The target is the proteinase inhibitor I42 chagasin domain-containing protein from Mariniradius.

Target sequence: MKTLSEPNHGSEQLFQPKEHFKIELTSNPSTGYIWEVTKIDPSMLLMVYEDQIRYTSEKIGLGSLMIFEFEALKSGETDLELIYRRTWDPNSVMNRFYIKIQIQ

Starting binder, the first template: QDSEEEFEYYMKELRKNKGLLKRSKKYLSPEYEEILEEFAKENGLDPDDLSDDDFEDFFKYIYEEEKDDERKIRRFLLYLKSLLRLFQ

This is the structural model for those sequences.
Amino acid sequence: MKTLSEPNHGSEQLFQPKEHFKIELTSNPSTGYIWEVTKIDPSMLLMVYEDQIRYTSEKIGLGSLMIFEFEALKSGETDLELIYRRTWDPNSVMNRFYIKIQIQ
Amino acid sequence: QDSEEEFEYYMKELRKNKGLLKRSKKYLSPEYEEILEEFAKENGLDPDDLSDDDFEDFFKYIYEEEKDDERKIRRFLLYLKSLLRLFQ
């Protein structure tokens, strides 16, 4: 299973129908910022799992890893975008992750 | 599990704007398209001319069929969440 992270931002990805992949993105939950999926075509991509794993670092205190797993559904091209923002302020965009996906 | 509360929340959100539920047809996964064809046939409906009320009944039908299967209901709820984000 392919796992994508911050260095893969802006990349083009190739999957087959029924193939799974993950996106893992870092967050700091103490600031109220979280990653949210904001652009997805659910006829092309199914989100099958989302989770947050919290950890404590000696250097920075609380951190988390947000995990999103998807299944590619049918042939074509689609986009996937996530936004790092505060839930109460949609204009608080701090970061963005996007990929272009080819399914074949 | 709080899947019933989550499902009712998504239905409420999809119902907020006239026409949102029926727009879902364009964005059904292949699996849910197959279920829609069966649902429409069983209820004497035209799958190409379903109302918001028909789509709400369709999603309730899926919920009732899948609510006791943890894997299936979780996938369905995430599908509905994705659908709502698309319509923003």

Every structure and every verdict on binding here is computed from a modelled interface, not measured. Each candidate is compared with the template, the best design so far.

The first candidate carries Arg75Ala + Arg85Val, both on helix 5 of the binder. It is expected to be a stronger binder and becomes the template. Arg75 forms a salt bridge with the target's Glu71, and Ala75 gives that up for slight contact with the target's Leu46 and Met47. Arg85 hydrogen-bonds to the backbone of the target's Val37, whereas Val85 rests against the target's Thr38 and Ile40. A nonpolar side chain probably suits Ile40 better than a charged one, though the two swaps are not separated.

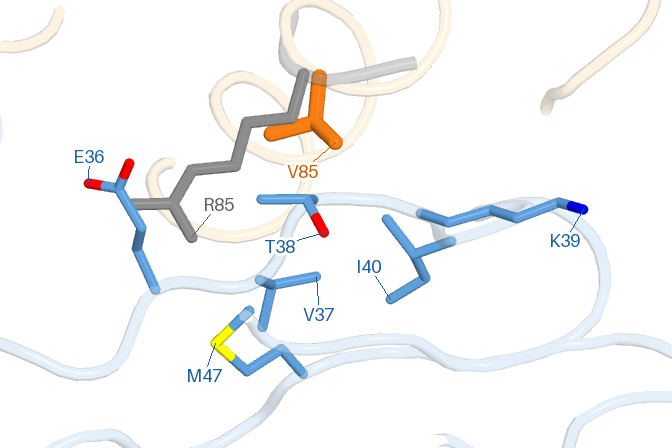
Close-up of Arg85Val, with the old side chain in gray, the new one in orange and target residues, including Val37, Thr38 and Ile40, in blue. Dashes in these pictures mark polar contacts in a single prediction; the text counts only contacts that most of the models share.

Next come Leu78Asn + Tyr79Phe, neighbors on helix 5. Predicted binding is unchanged, so the template stays. Leu78 covers the target's Met47, Val48, Tyr49 and Glu50. Asn78 keeps only Met47 but adds a hydrogen bond to that residue's backbone, which may offset the lost contact. Phe79 still lies against the target's Pro42, as Tyr79 does, but no longer reaches Leu46.

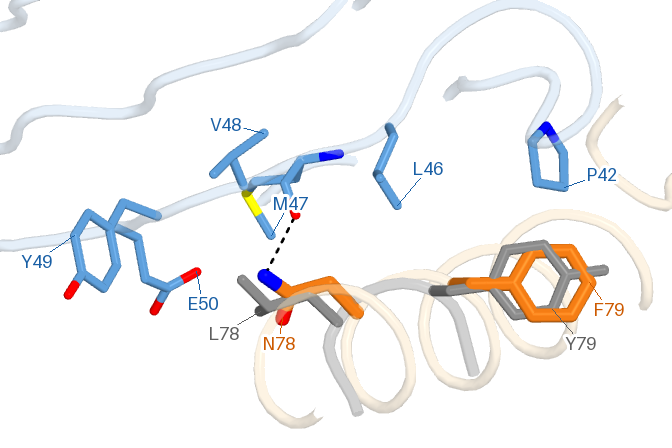
Close-up of Leu78Asn and Tyr79Phe, with the target's Pro42, Leu46 and Met47 among the residues drawn.

The same two positions change again in Leu78Tyr + Tyr79Leu. This candidate is expected to be a much weaker binder, and the template is kept. The model finds no placement it trusts, so there are no new contacts to read. What is at stake is Leu78's broad contact with the target's Met47 to Glu50 and Tyr79's with Pro42 and Leu46. Leu79 lacks the aromatic ring that Phe79 preserves, a likely handicap beside Pro42.

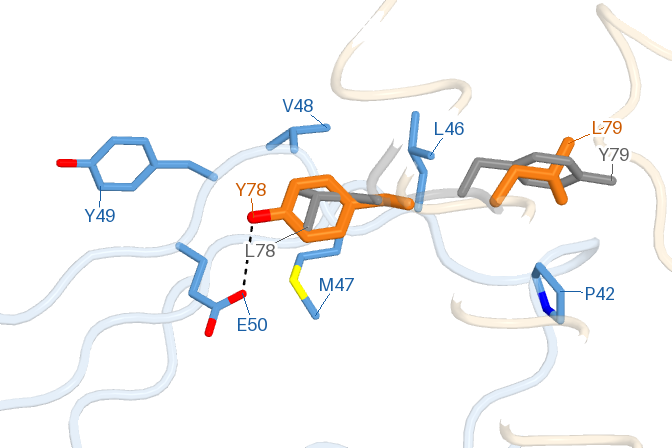
Close-up of Leu78Tyr and Tyr79Leu, with target residues Pro42, Leu46 and Met47 to Glu50.

Ala75Pro + Leu83Tyr, also on helix 5, make the next candidate. Its predicted binding is sharply reduced, and it is set aside. Pro75 gains contact with the target's Val48, but Tyr83 only grazes Pro42, where Leu83 sits firmly. Unchanged Val85 loses Ile40 and Leu86 loses Pro42. Proline fits poorly within a helix, so Pro75 may disturb the residues around it.

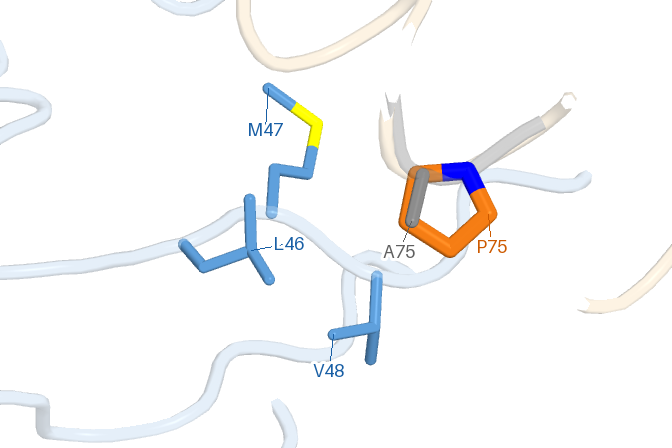
Close-up of Ala75Pro, with the target's Leu46, Met47 and Val48.

Pro30Met + Leu83Val pairs a swap at helix 3 with one on helix 5. The candidate is expected to be a far weaker binder, leaving the template in place. In the template, Pro30 touches the target's Leu73 and Leu83 touches Pro42. The swapped version has no dependable modelled position, and since both new side chains are nonpolar too, the contacts do not explain the size of the loss.

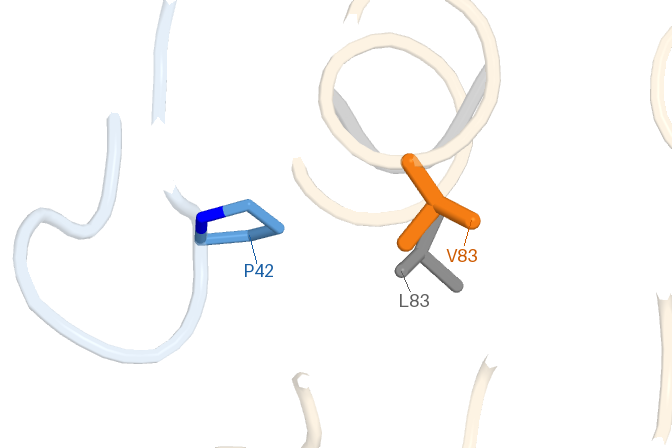
Close-up of Leu83Val beside the target's Pro42.

Four swaps arrive together in Tyr27Phe + Ala75Leu + Lys81Glu + Leu83His. Predicted binding is greatly reduced and the template does not change. Tyr27, on helix 2, lies against the target's Asp41; Ala75 makes light contact with Leu46 and Met47; Lys81 forms a salt bridge with Glu50; Leu83 meets Pro42. The model cannot place the new version reliably. Glu81 would set a negative charge near the target's negative Glu50, a probable contributor, but the other three swaps may matter as much.

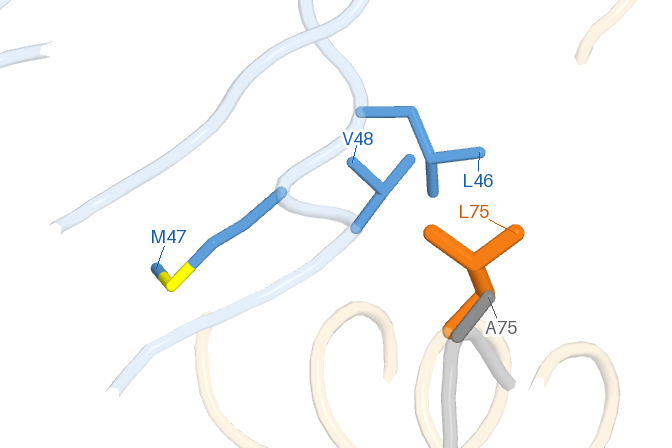
Close-up of Ala75Leu, the variant laid onto the earlier design's pose, with the target's Leu46, Met47 and Val48.

Another foursome follows: Tyr27Met + Leu28Ser + Ser82Met + Val85Tyr. It is expected to be a much weaker binder, and none of it is carried forward. Tyr27 contacts the target's Asp41, loop residue Leu28 brushes Ser43, Ser82 touches Ile40 and Pro42, and Val85 touches Thr38 and Ile40. With no credible pose for the candidate, the fate of these contacts is unknown. Tyr85 is far bulkier than Val85 and may not fit, but nothing here isolates it.

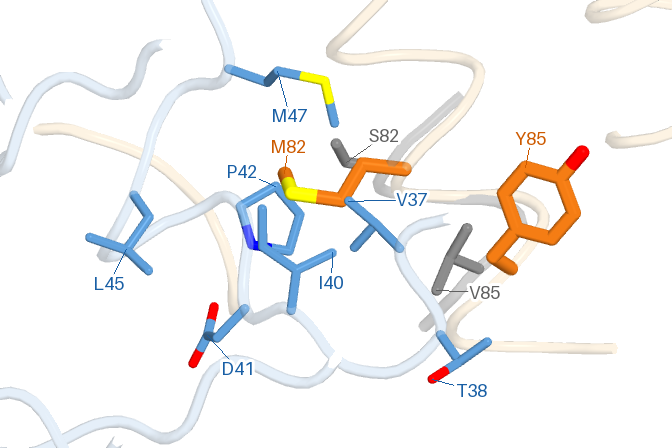
Close-up of Val85Tyr and Ser82Met, the variant laid onto the earlier design's pose, with target residues including Thr38, Ile40 and Pro42.

Leu78Ile + Leu86Val are two conservative swaps on helix 5. Even so, predicted binding is reduced, plainly though not drastically, and the template stands. Ile78 keeps the target's Met47 but loses Val48, Tyr49 and Glu50, while Val86 still meets Pro42. Nearby, Ser82 loses Ile40 and Leu83 loses Pro42. Unlike Asn78, Ile78 has no polar group that could make up for the narrower contact, which may be why it fares worse.

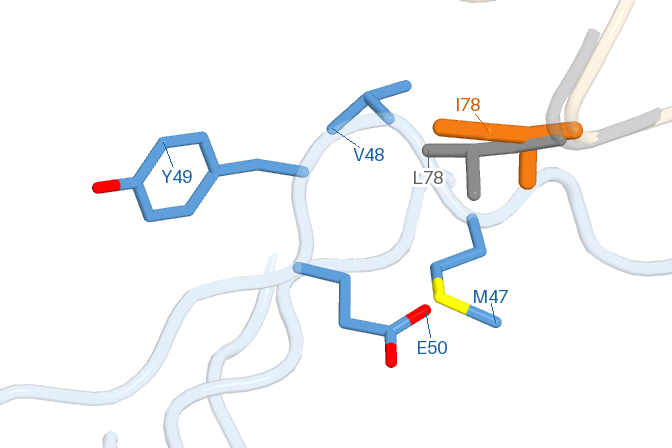
Close-up of Leu78Ile, with the target's Met47, Val48, Tyr49 and Glu50.

Now consider Lys26Glu + Ser29Pro + Phe39Trp + Ser82Met, spread over helix 2, a loop, helix 3 and helix 5. The candidate is expected to be a stronger binder, and all four swaps enter the template. Met82 reaches the target's Val37, Ile40, Pro42 and Met47, against only Ile40 and Pro42 for Ser82. Pro29 settles on Leu73, which Ser29 merely grazes, and Pro30 adds Lys74. Glu26, like Lys26, only skims Ser43, and position 39 has no lasting contact with the target either way. Some contact is lost as well, from Leu83 to Pro42 and from Val85 to Ile40. Met82's larger nonpolar side chain is a likely source of the gain, but the four swaps are untested singly.

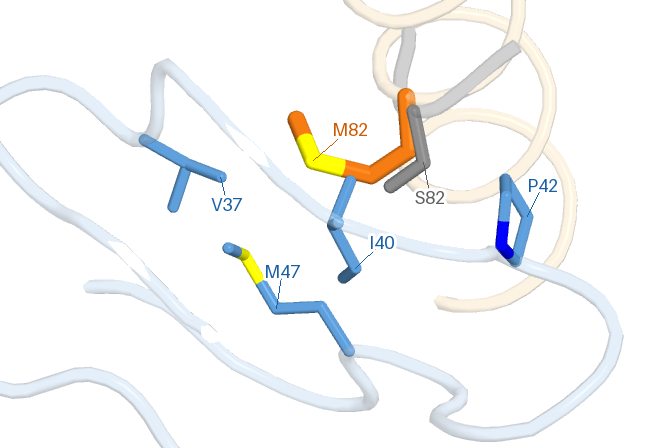
Close-up of Ser82Met, with the target's Val37, Ile40, Pro42 and Met47.

Tyr9Phe + Leu78Tyr is tried on this new template. Predicted binding is unchanged, and the template is retained. Position 9, on helix 1, has no lasting contact with the target before or after. Tyr78 holds all four of Leu78's partners, Met47 to Glu50, and adds a hydrogen bond to the backbone of Glu50. Meanwhile Lys81 loses its salt bridge with that same Glu50 and Met82 loses Met47, so gains and losses plausibly cancel.

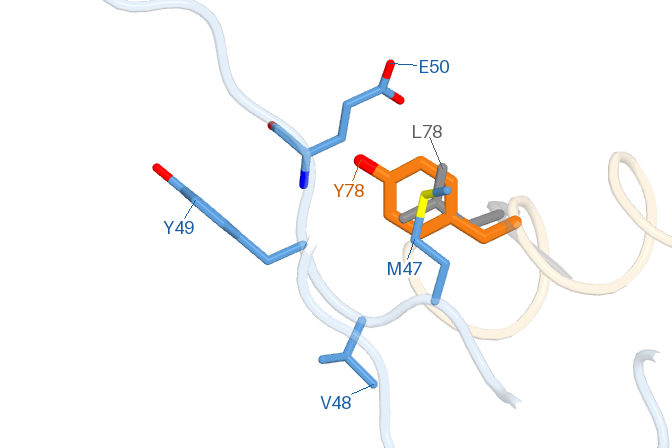
Close-up of Leu78Tyr, with the target's Met47, Val48, Tyr49 and Glu50.

The next candidate combines Leu28Ile + Ala75His + Met82Tyr + Leu86Tyr. It is expected to be a far weaker binder, so the template remains. Met82 has broad contact with the target's Val37, Ile40, Pro42 and Met47, and Leu86 rests on Pro42; Leu28 and Ala75 contribute only light touches. The model gives no convincing pose for the new version. Three of the swaps bring in polar groups, perhaps ill suited to these largely nonpolar neighbors, but their effects cannot be told apart.

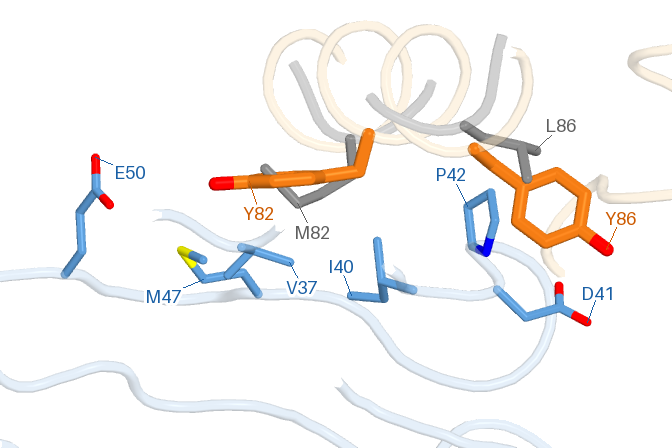
Close-up of Met82Tyr and Leu86Tyr, with target residues including Val37, Ile40, Pro42 and Met47.

Pro29Ser + Trp39Phe + Met82Ser + Val85Arg returns three positions to their starting residues and places a new charge at the fourth. Predicted binding falls heavily, and the template is unaltered. Ser82 retains only Pro42 of Met82's four partners, and Ser29 only grazes Leu73. Val85 sits against the target's Thr38, whereas Arg85 comes close to the target's own Arg85. Repulsion between those two positive charges probably hurts, alongside the lost contact.

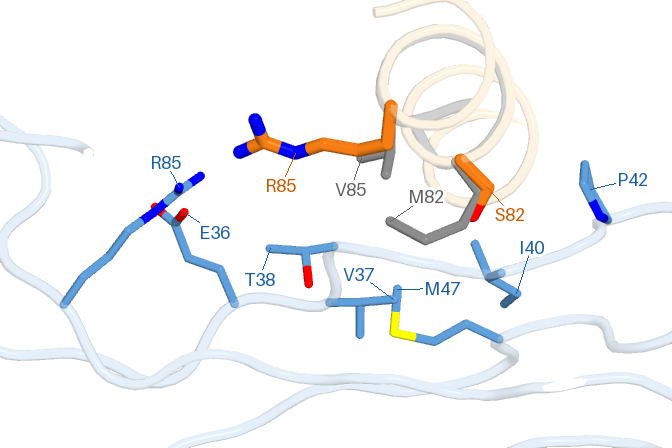
Close-up of Met82Ser and Val85Arg, with target residues including Val37, Thr38, Pro42 and Arg85.

Pro30Lys + Ala75Gly + Leu78Met + Tyr79Glu comes next. This candidate is expected to be a much weaker binder and is not adopted. Pro30 contacts the target's Leu73 and Lys74, Ala75 lightly touches Leu46, Met47 and Val48, Leu78 spans Met47 to Glu50, and Tyr79 covers Pro42. No reliable arrangement emerges with the swaps in place. Glu79 trades an aromatic ring for a negative charge beside nonpolar Pro42, a likely part of the problem.

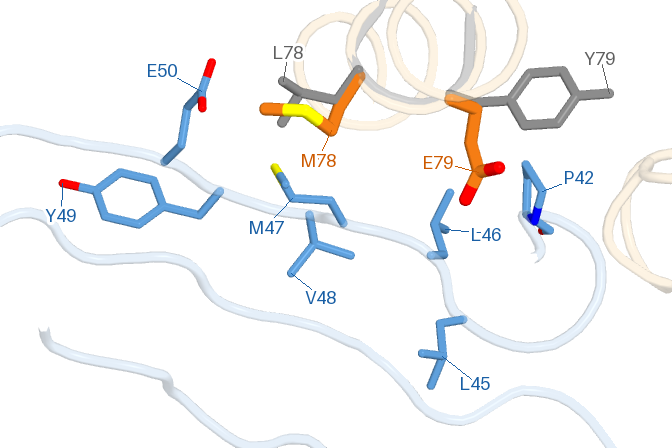
Close-up of Leu78Met and Tyr79Glu, the variant laid onto the earlier design's pose, with target residues including Pro42, Leu46 and Met47.

Larger side chains feature in Pro30Val + Ala75Val + Leu83Trp + Leu86Trp. Predicted binding is strongly reduced, and the template holds. Several contacts actually grow: Val75 meets the target's Leu46 and Val48, Trp83 meets Pro42, and Trp86 covers Ile40, Asp41 and Pro42. However, Val30 loses Leu73 and Lys74, Leu78 loses Val48, and Met82 loses Pro42. The added bulk may push neighboring side chains out of place.

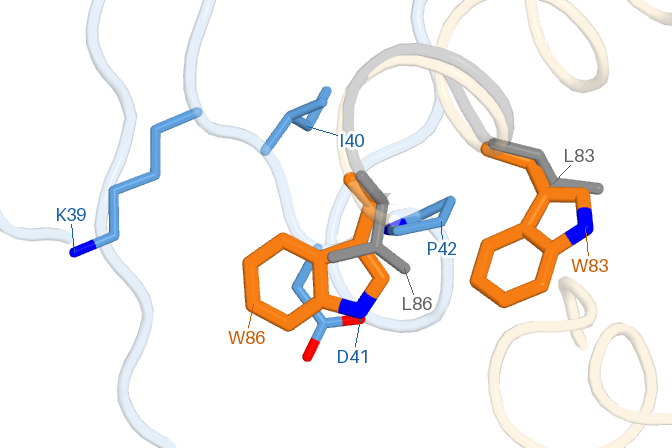
Close-up of Leu86Trp and Leu83Trp, with the target's Lys39, Ile40, Asp41 and Pro42.

Met82Tyr + Leu83Phe changes two adjacent residues on helix 5. The candidate is expected to be a far weaker binder, and the template persists. Tyr82 keeps the target's Val37, Ile40 and Met47 and gains a hydrogen bond to Glu50, but loses Pro42. Phe83 gives up Leu83's slight touch on Pro42, and Leu86 loses Pro42 too. Weaker cover of this nonpolar proline fits the direction of the result, though perhaps not its full size.

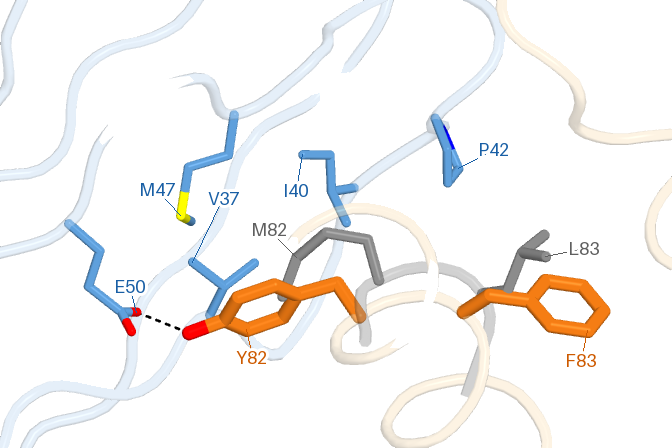
Close-up of Met82Tyr and Leu83Phe, with the target's Val37, Ile40, Pro42, Met47 and Glu50.

Arg23Lys + Ile35Met lies on helices 2 and 3. Predicted binding is unchanged, and the template carries on as before. Neither position has lasting contact with the target, before or after. Lys23 also keeps the positive charge of Arg23, and Met35 stays nonpolar, so a neutral result is unsurprising.

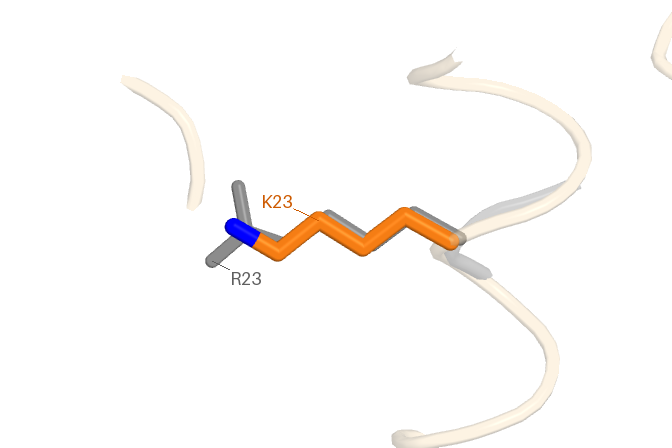
Close-up of Arg23Lys, with no target residue close enough to be drawn.

Tyr27Phe + Leu83Ser joins helix 2 and helix 5. It is expected to be a much weaker binder, and the template is left alone. Tyr27 lies against the target's Pro42, which Leu83 touches lightly. Phe27 keeps the ring but loses the hydroxyl, while Ser83 is smaller and polar. The model offers no trustworthy pose, and these modest contacts do not account for so large a drop.

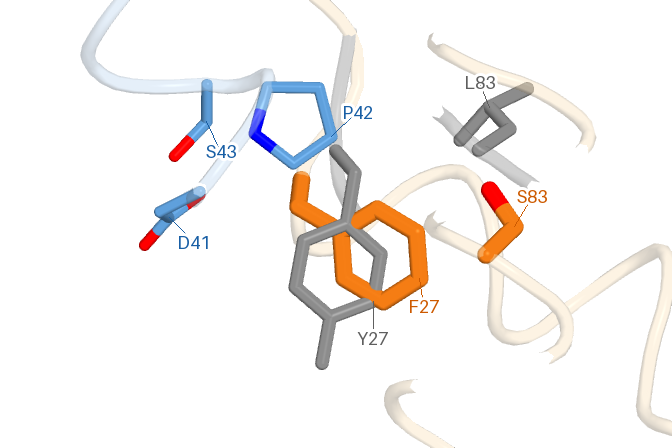
Close-up of Tyr27Phe and Leu83Ser, with the target's Asp41, Pro42 and Ser43.

The best design overall is therefore the candidate with Lys26Glu + Ser29Pro + Phe39Trp + Ser82Met, built on Arg75Ala + Arg85Val. It is predicted to bind far more strongly than the starting design.

Best design: QDSEEEFEYYMKELRKNKGLLKRSKEYLPPEYEEILEEWAKENGLDPDDLSDDDFEDFFKYIYEEEKDDERKIRAFLLYLKMLLVLFQ

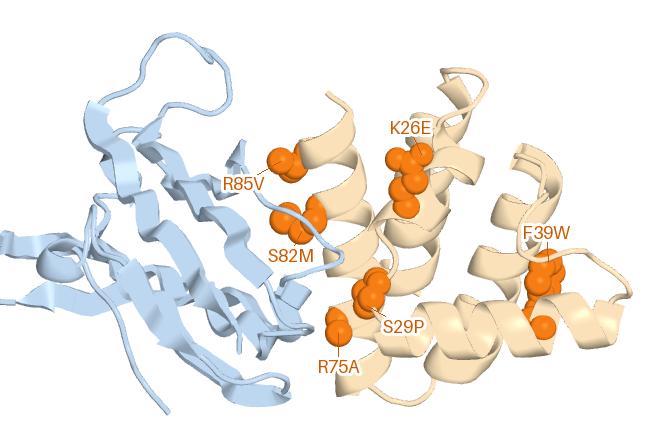
The whole final complex, with the target in pale blue, the binder in pale orange and the side chains that differ from the start as orange spheres.

For this target, the predictions favor a mostly nonpolar helix 5 on the binder, supported by Tyr27, Pro29 and Pro30. Position 78 wants broad contact with the target's Met47 to Glu50, or a hydrogen bond to the backbone there: Leu serves, and Asn and Tyr each match it in one pairing. Position 79 favors an aromatic ring against Pro42. At 82, Met is the best choice seen, reaching Val37, Ile40, Pro42 and Met47, although it also appears in one failed combination. Val suits 85, and Leu suits 86 against Pro42.

Position 75 seems to favor small Ala, and 83 favors Leu; every replacement tried for either in these templates accompanies a large predicted loss, always with other swaps, so the cause remains open. The same caution covers changes to Tyr27 and Pro30. Lys81 can pair with the target's Glu50, yet one candidate loses that salt bridge without a predicted penalty. It seems wise to avoid a positive charge at 85, near the target's Arg85, a negative one at 81, near Glu50, and bulky rings at 83 and 86, even when they add contacts.